Side-chain swaps in a minibinder against a DUF2267 protein

The target was a bacterial DUF2267 domain-containing protein.

Target sequence: MPALASAEQLFASTVQKSSEWVHELMRELEIDDPREAYAALRATLHALRDRLTLQENVQLAAQLPTLIRGMYFEGWKPQATPKRIRRLDEFEAQVHWEAHRQFKVTLDRVIRAVFKVLSRRISSGEINDVVRILPEELRAMWP

Starting binder sequence: MTEKEIDKALEKFDKKLDKALDGIKEFREMMDEEEFKKSLSWYARMVEGYIDGLTEYVFPDDPEVQEKLAKIKQKFVKKALRIMFGEDEEEEEQ

Co-folded model of the target and the binder:
């Protein structure tokens, strides 16, 4: 039954996938606090969201698990997007302000780890589209 | 699809929704309270709306399936509300 099978994928398995994203990030950062990993994921994705165009955001978000997608769009102001973030230190400042906390690891490590998780879980075509539009300093953070 | 196949699919869907709600509880420890309640509310509204769509557009002339879908929805919504307001955590320890 296609409609029921689609519902299972949309609602049941995608919750487990959202948890897997957080736990993969924990492993990548070598931390044991899922709250810290979630904050790192949230802050970096929000900074990335605000740098991408509307079309790129819709396309990227389509590949996010349900709870991560809901978090991704929380508080988004599309009319103010894309922000003019050209340098890595500007992007790091955005991540810092989004996080509302101090991480136990550097922001460089946070950003690289999140981008690595994205590269593993999002199709290579979509990752290439995202990376292509980023300034060189931000492109260098991707694996 | 036979009636037996539909019943199997509905039972699988019901069980998977129940497991998904259990999995969402993990996020309460990751999110602040306000974010968690918004996330769970959004998820629950999507599930509820999808079940309503199944009732209206996929099974419009099958009152037996519609009743089963209504029961699945009611069970799901009730559990989601218990999780949202913290009552389910107390009941799980019992």
């Amino acid at each position: 039954m296609p409609a029921l099978a689609s519902a299972e994928q949309l609602f049941a398995s995608t919750v487990q996938k959202s948890s897997e994203w957080v736990h993969e990030l924990m492993r990548e950062l070598e931390i044991d606090d899922p709250r810290e990993a979630y904050a790192a994921l949230r802050a970096t994705l929000h900074a990335l969201r605000d740098r991408l165009t509307l079309q790129e955001n819709v396309q990227l978000a389509a590949q996010l698990p349900t709870l991560i997608r809901g978090m991704y769009f929380e508080g988004w102001k599309p009319q103010a997007t894309p922000k003019r973030i050209r340098r890595l230190d500007e992007f790091e400042a955005q991540v810092h302000w989004e996080a509302h906390r101090q991480f136990k690891v550097t922001l460089d490590r946070v950003i690289r780890a999140v981008f690595k998780v994205l590269s593993r879980r999002i199709s290579s075509g979509e990752i290439n589209d995202v990376v292509r539009i980023l300034p060189e300093e931000l492109r260098a953070m991707w694996p | 699809m036979t009636e037996k196949e539909i019943d199997k699919a509905l039972e699988k869907f019901d069980k998977k929704l129940d497991k998904a709600l259990d999995g969402i509880k993990e996020f309460r420890e990751m999110m602040d309270e306000e974010e968690f309640k918004k996330s769970l509310s959004w998820y629950a509204r999507m599930v509820e709306g999808y079940i309503d769509g199944l009732t209206e557009y996929v099974f419009p002339d099958d009152p037996e399936v519609q009743e089963k879908l209504a029961k699945i929805k009611q069970k799901f919504v009730k559990k989601a509300l218990r999780i949202m307001f913290g009552e389910d955590e107390e009941e799980e320890e019992q």

All structures were computed, and the effect of each swap was inferred from the predicted interface rather than measured.

The first mutant changed the binder's leucine 10 to asparagine, lysine 16 to asparagine and phenylalanine 59 to valine. Leu10 had rested against target Leu4, Phe59 against target Met1, and Lys16 against target Ala12 and Glu8, forming a salt bridge with the latter. These swaps were predicted to disfavor binding strongly, and the starting design remained the reference, the best design so far. No reliable complex emerged. Lost nonpolar contact and a lost charge pair could both have contributed.

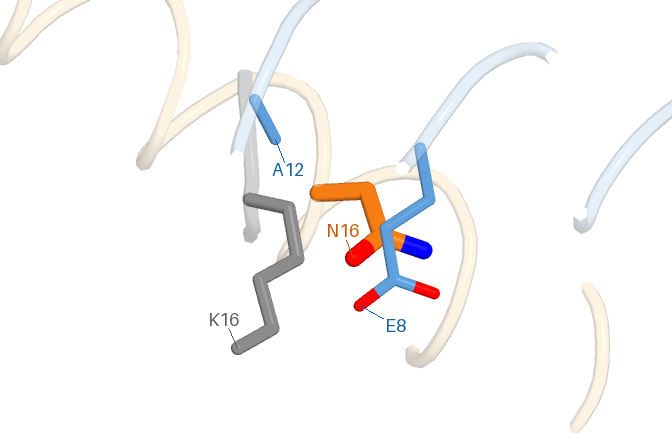
Lysine 16 to asparagine, overlaid on the earlier pose near target Glu8 and Ala12, with the old side chain gray, the new one orange and target residues blue. Only one of the repeated predictions is pictured each time, with dashes for its possible hydrogen bonds; the text counts only contacts that most of the models share.

The next mutant changed only leucine 10 to valine, at the first-helix position that met target Leu4. Carrying this swap, the binder was probably no different in strength from the reference, which was retained. Val10 only grazed Leu4, while binder Ala20 gained contact with target Ala12. Close packing at position 10 seemed dispensable.

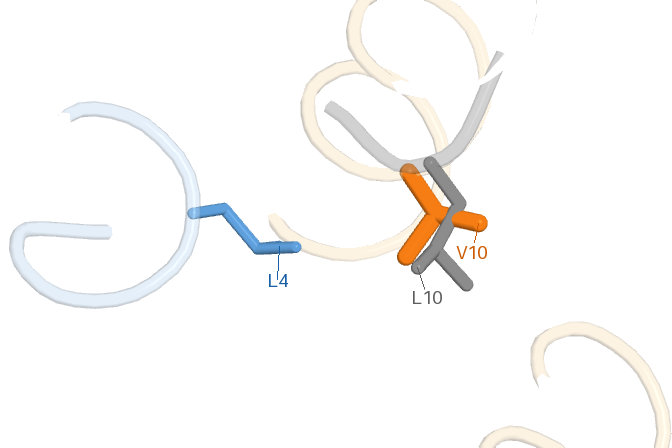
Leucine 10 to valine, with target Leu4.

Alanine 20 to glutamine, glutamate 35 to tyrosine and valine 58 to asparagine came together. Ala20 had sat against target Val15, and Val58 had brushed target Met1 and Ala3. Glu35, in the second helix, had hydrogen-bonded to target Tyr38 and paired with target Arg42. The swaps were expected to weaken binding greatly and were discarded. The binder's placement became uncertain, perhaps because glutamine crowded Val15 or because tyrosine could not replace the salt bridge.

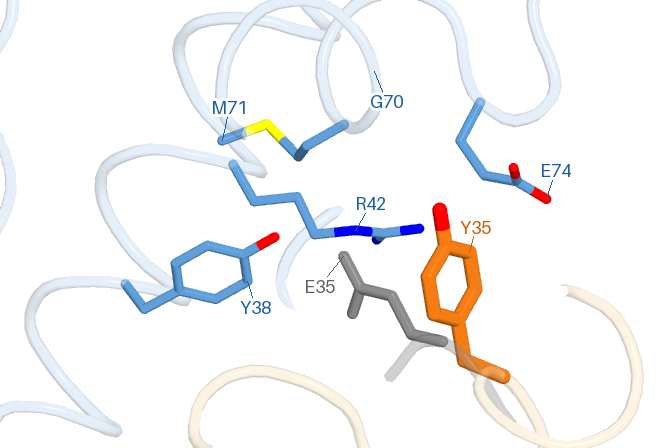
Glutamate 35 to tyrosine, overlaid on the earlier pose near target Tyr38, Arg42 and Glu74.

Another mutant combined lysine 16 to valine, valine 58 to alanine and phenylalanine 59 to leucine. The old lysine had paired with target Glu8, and the other residues had lain by target Met1. According to the prediction, this made the binder far worse at holding the target, so the reference stood. No dependable pose was found. As in the first mutant, the charge at position 16 was gone, although neither mutant tested that loss alone.

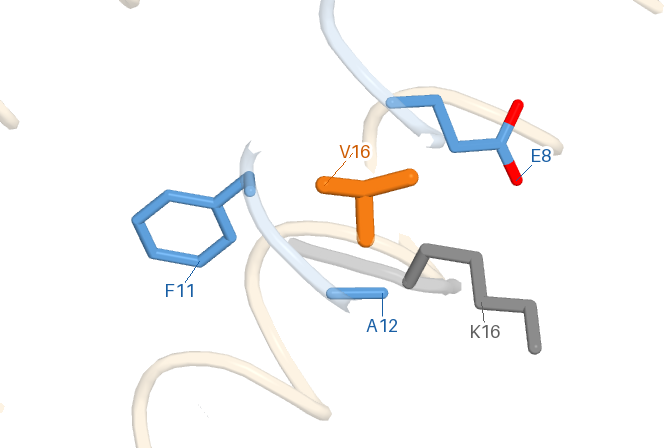
Lysine 16 to valine, with target Glu8, Phe11 and Ala12.

Phenylalanine 13 to tryptophan, phenylalanine 27 to valine and glutamate 29 to aspartate all fell in the first helix. Phe13 had touched target Ala7, Phe27 had spanned target Ser18, Ser19, Tyr38 and Leu67, and Glu29 had a backbone hydrogen bond with target Arg35. The combination strongly disfavored binding in the model and was dropped. With no trustworthy complex to inspect, one plausible explanation was that valine could not fill the space left by the ring of Phe27.

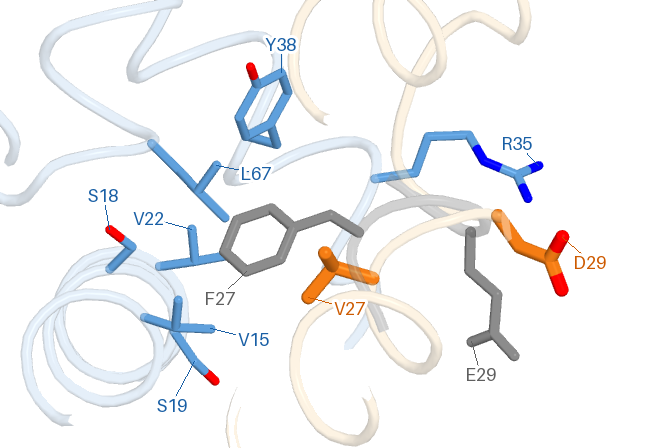
Phenylalanine 27 to valine and glutamate 29 to aspartate, overlaid on the earlier pose near target Ser18, Ser19, Arg35, Tyr38 and Leu67.

The second helix then received glutamate 35 to leucine, tyrosine 43 to isoleucine and phenylalanine 59 to leucine. Glu35 had engaged target Tyr38 and Arg42, and Phe59 target Met1. Tyr43 had covered target Phe11 and Val15 while hydrogen-bonding to the Phe11 backbone. This mutant was probably a much weaker binder than the reference and was set aside. Its position was unresolved, possibly because purely hydrocarbon side chains at 35 and 43 could supply none of the former polar bonds.

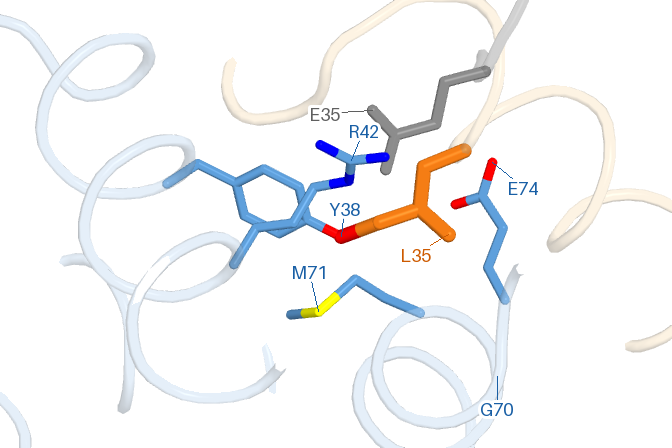
Glutamate 35 to leucine, with target Tyr38, Arg42 and Glu74.

The following mutant carried glutamate 26 to tyrosine, glutamate 29 to tyrosine, lysine 38 to arginine and tyrosine 50 to tryptophan. Glu26 had hydrogen-bonded to target Ser19 and His23, Glu29 had met target Arg35, and Lys38 had paired with target Glu74. Tyr50 had lain across target Ala7, Leu10 and Phe11, bonding to the Ala3 backbone. A large loss of binding was expected, and the reference was unchanged. No credible pose remained. Every swap added bulk, so crowding was possible, as was disruption of the hydrogen bonds.

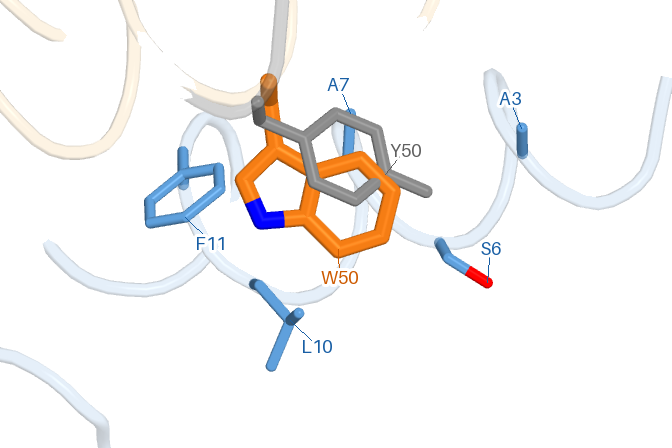
Tyrosine 50 to tryptophan, with target Ala3, Ala7, Leu10 and Phe11.

Next came alanine 20 to serine, methionine 30 to phenylalanine and tryptophan 42 to proline. Ala20 had faced target Val15, Met30 had nestled among target Val22, Pro34 and Tyr38, and Trp42 had covered target Thr66 and Gly70. The prediction made this binder far worse at holding the target, and it was rejected. The complex was poorly defined. Proline was a natural suspect, since it removed a broad ring and lacks the backbone amide hydrogen that a helix needs, but it was not tested separately.

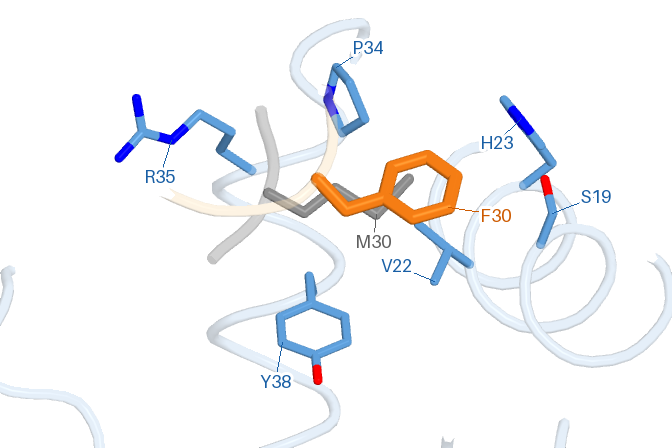
Methionine 30 to phenylalanine, with target Val22, Pro34 and Tyr38.

Valine 47 to tyrosine was made alone, where the second helix met target Phe11. This swap within the binding region was predicted to disfavor binding strongly and was not kept. The binder could no longer be placed with confidence. Binder Tyr43, Met46 and Tyr50 already surrounded Phe11, so there was probably no room for another ring.

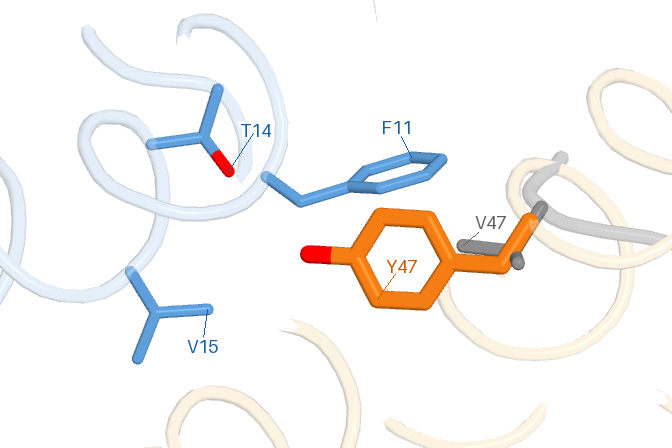
Valine 47 to tyrosine, with target Phe11, Thr14 and Val15.

Lysine 12 to arginine altered a first-helix residue that had formed a salt bridge with target Glu8. Carrying it, the binder was probably about as strong as the reference, which stayed. Arg12 kept the bridge, suggesting that either positive side chain served. Elsewhere, binder Glu26 settled against target His23, and binder Trp42 lost touch with target Gly70.

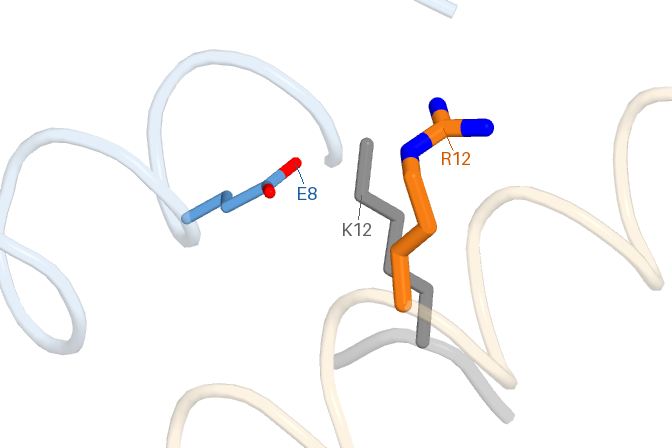
Lysine 12 to arginine, with target Glu8.

Isoleucine 24 to phenylalanine changed a first-helix residue that had leaned on target Val15. The swap was expected to improve binding, and this mutant became the reference. Phe24 kept the Val15 contact and also reached target Leu67, so the larger nonpolar ring apparently bridged a hydrophobic patch that isoleucine had only partly covered. Binder Arg28 and Met31 also gained backbone hydrogen bonds with target Arg35, while binder Ala9 drew away from target Leu4.

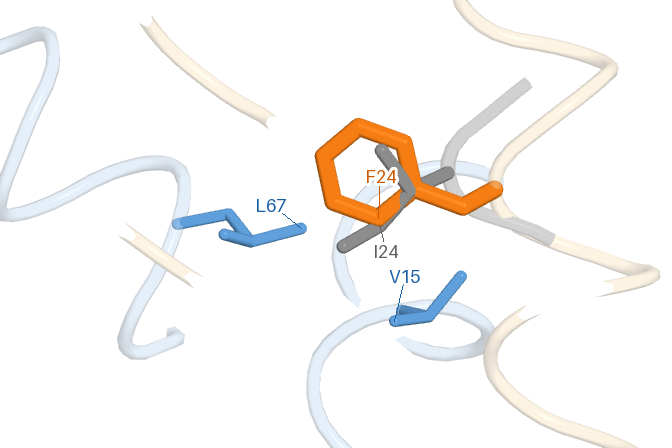
Isoleucine 24 to phenylalanine, with target Val15 and Leu67.

On this background came lysine 12 to arginine, phenylalanine 24 to isoleucine and phenylalanine 27 to tryptophan. Lys12 had paired with target Glu8, and both rings had touched target Val15 and Leu67, with Phe27 also reaching target Ser18 and Ser19. According to the prediction, the binder became far worse at holding the target, so the reference was kept. No reliable pose survived. Arg12 and Ile24 had been tolerated together earlier, which pointed to Trp27, perhaps too large for its site.

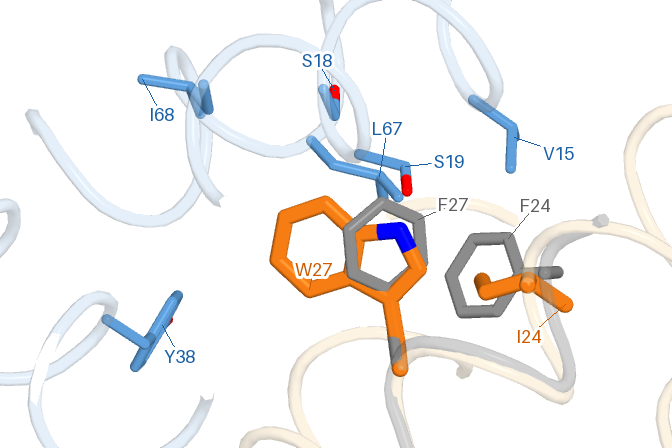
Phenylalanine 27 to tryptophan and phenylalanine 24 to isoleucine, with target Val15, Ser18, Ser19 and Leu67.

Glutamate 29 to aspartate was then joined by tyrosine 50 to asparagine and leucine 54 to glutamine. Glu29 had only skimmed target Pro34 and Arg35. Tyr50 had covered target Ala3, Ala7 and Phe11, and Leu54 had touched target Ala3. The swaps strongly disfavored predicted binding and were abandoned. The docking was uncertain, plausibly because polar amides made poor partners for this nonpolar face of the target.

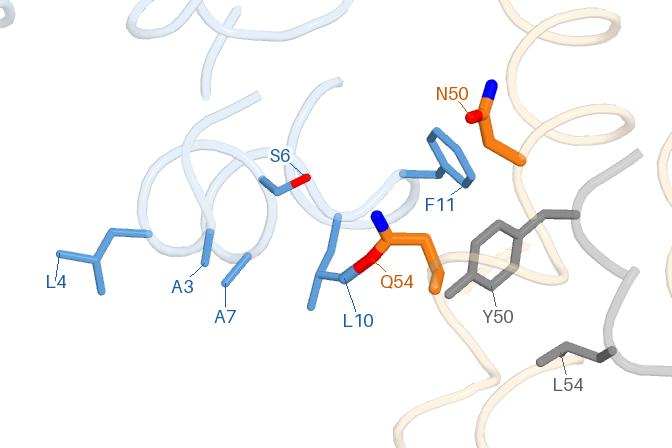
Tyrosine 50 to asparagine and leucine 54 to glutamine, with target Ala3, Ala7, Leu10 and Phe11.

Phenylalanine 24 to histidine replaced the ring lying between target Val15 and Leu67. With this swap the binder was probably much weaker than the reference, and Phe24 was retained. His24 touched Leu67 but not Val15, and binder Glu35 lost its contacts with target Tyr38, although binder Glu29 and Val58 gained contacts elsewhere. A ring alone was apparently insufficient: the patch seemed to favor a nonpolar side chain.

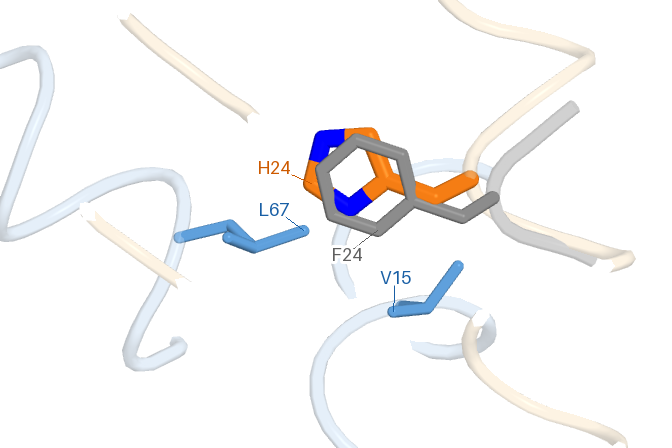
Phenylalanine 24 to histidine, with target Val15 and Leu67.

A further mutant carried lysine 12 to histidine, glutamate 35 to lysine and tyrosine 43 to leucine. Lys12 had paired with target Glu8 and Glu35 with target Arg42, while Tyr43 had contacted target Phe11, Val15 and Leu67. These swaps were expected to weaken binding severely and were not adopted. No convincing complex formed. Lys35 may have been repelled by Arg42, and Leu43 lacked the hydroxyl needed to bond with the Phe11 backbone.

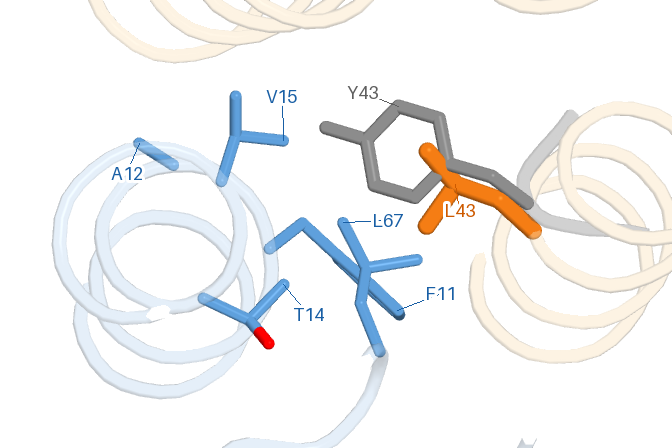
Tyrosine 43 to leucine, with target Phe11, Val15 and Leu67.

Phenylalanine 59 to valine, at the second-helix contact with target Met1, was then made alone. The prediction left the binder no better or worse at holding the target, and the reference stood. Val59 still touched Met1, so a ring seemed unnecessary here. By inference, the first mutant had suffered mainly from its asparagines.

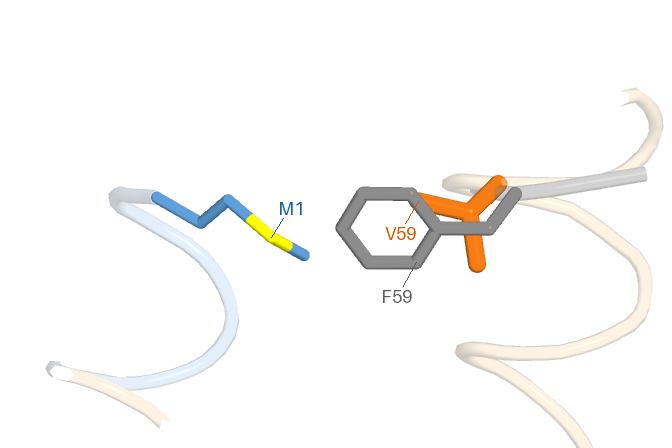
Phenylalanine 59 to valine, with target Met1.

Lysine 12 to histidine was next combined with methionine 46 to glutamine and valine 47 to alanine. Lys12 had paired with target Glu8, and the other residues had both bordered target Phe11. These swaps favored binding in the model, and all passed into a new reference. His12 hydrogen-bonded to Glu8, and Gln46 and Ala47 still touched Phe11. Binder Phe13, Leu17 and Tyr50 gained contact with target Glu8, Phe11 and Leu10, respectively, though binder Glu35 let go of target Tyr38. The smaller Ala47 may have let the helices close around Phe11, consistent with the result for tyrosine there, but no swap could be credited alone.

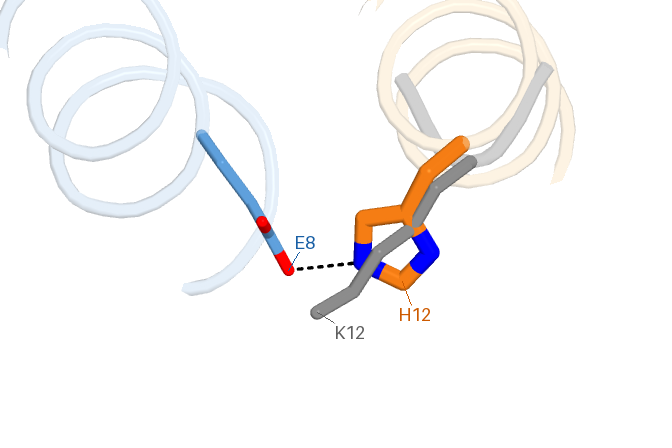
Lysine 12 to histidine, with target Glu8.

Histidine 12 to lysine, methionine 31 to tryptophan and tyrosine 43 to leucine followed. His12 had bonded to target Glu8, the loop residue Met31 had met target Arg35 and Tyr38, and Tyr43 had touched target Phe11, Val15 and Leu67. Carrying these swaps, the binder was probably far weaker than the reference, which remained. Its pose was again indeterminate. Lys12 had been acceptable before, leaving the bulk of Trp31 or the loss of Tyr43 as likelier causes.

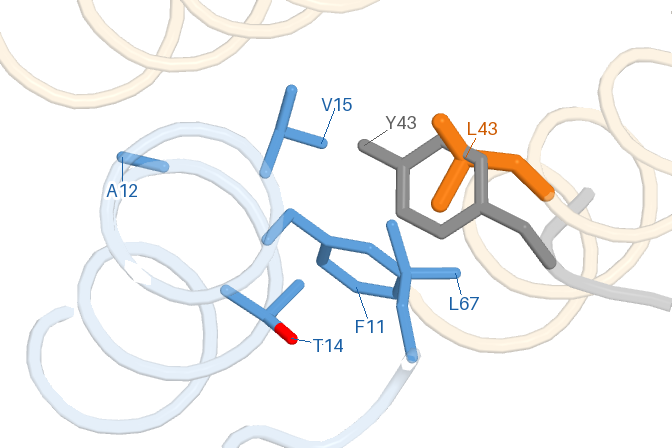
Tyrosine 43 to leucine, with target Phe11, Thr14, Val15 and Leu67.

Alanine 9 to aspartate came with proline 60 to alanine, methionine 84 to lysine and glutamate 87 to leucine. Ala9 had only brushed target Met1 and Leu4. Pro60 and Glu87, in loops, and Met84, in the third helix, had no steady target contact. The swaps were expected to improve binding, and this mutant became the reference. Asp9 made the same faint contacts and the others still made no steady ones, so the contacts did not explain the gain.

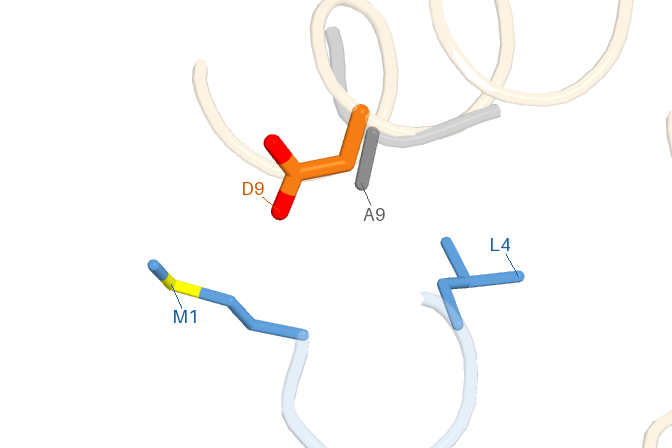
Alanine 9 to aspartate, with target Met1 and Leu4.

That mutant was the best overall, with a confidently modelled interface and a far better prediction than the start. It carried Asp9, His12, Phe24, Gln46, Ala47, Ala60, Lys84 and Leu87.

Final binder sequence: MTEKEIDKDLEHFDKKLDKALDGFKEFREMMDEEEFKKSLSWYARQAEGYIDGLTEYVFADDPEVQEKLAKIKQKFVKKALRIKFGLDEEEEEQ

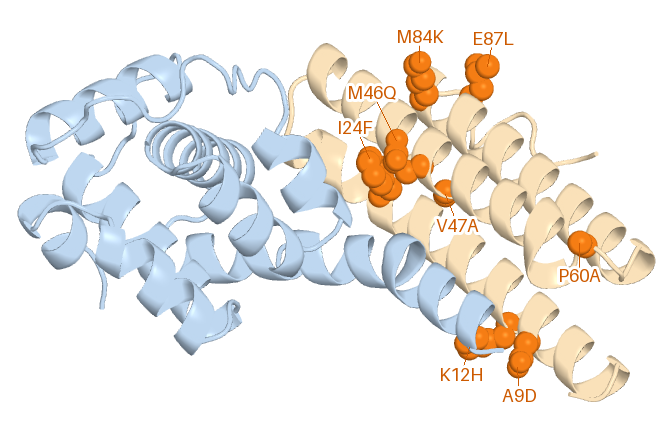
The final complex, with the target pale blue, the binder pale orange and the side chains that differ from the start as orange spheres.

The predictions favored close, largely nonpolar coverage of target Phe11, Val15 and Leu67. The clearest evidence came from binder position 24, where phenylalanine surpassed isoleucine and histidine fared much worse, and position 47, which accepted valine or alanine but not tyrosine. The best design also kept Phe27 against target Ser18, Ser19 and Leu67, Tyr43 bonded to the target Phe11 backbone, Tyr50 over target Ala7, Leu10 and Phe11, and Met30 and Trp42 on their flanking sites. Replacing any of these accompanied large predicted losses, though always alongside other swaps.

Around this core, the predictions favored polar partners: histidine, lysine or arginine at binder position 12 for target Glu8, with Lys16 alongside, Glu26 for target Ser19 and His23, and Glu35 for target Tyr38 and Arg42, despite the nearby like charge of target Glu74. Binder positions 10 and 59 tolerated valine. The changes to avoid, by these predictions, were a bulky ring at 47, a polar ring at 24 and, less certainly, resizing Phe27, removing either central tyrosine, losing the charge at 16 or 35, or putting proline in the second helix.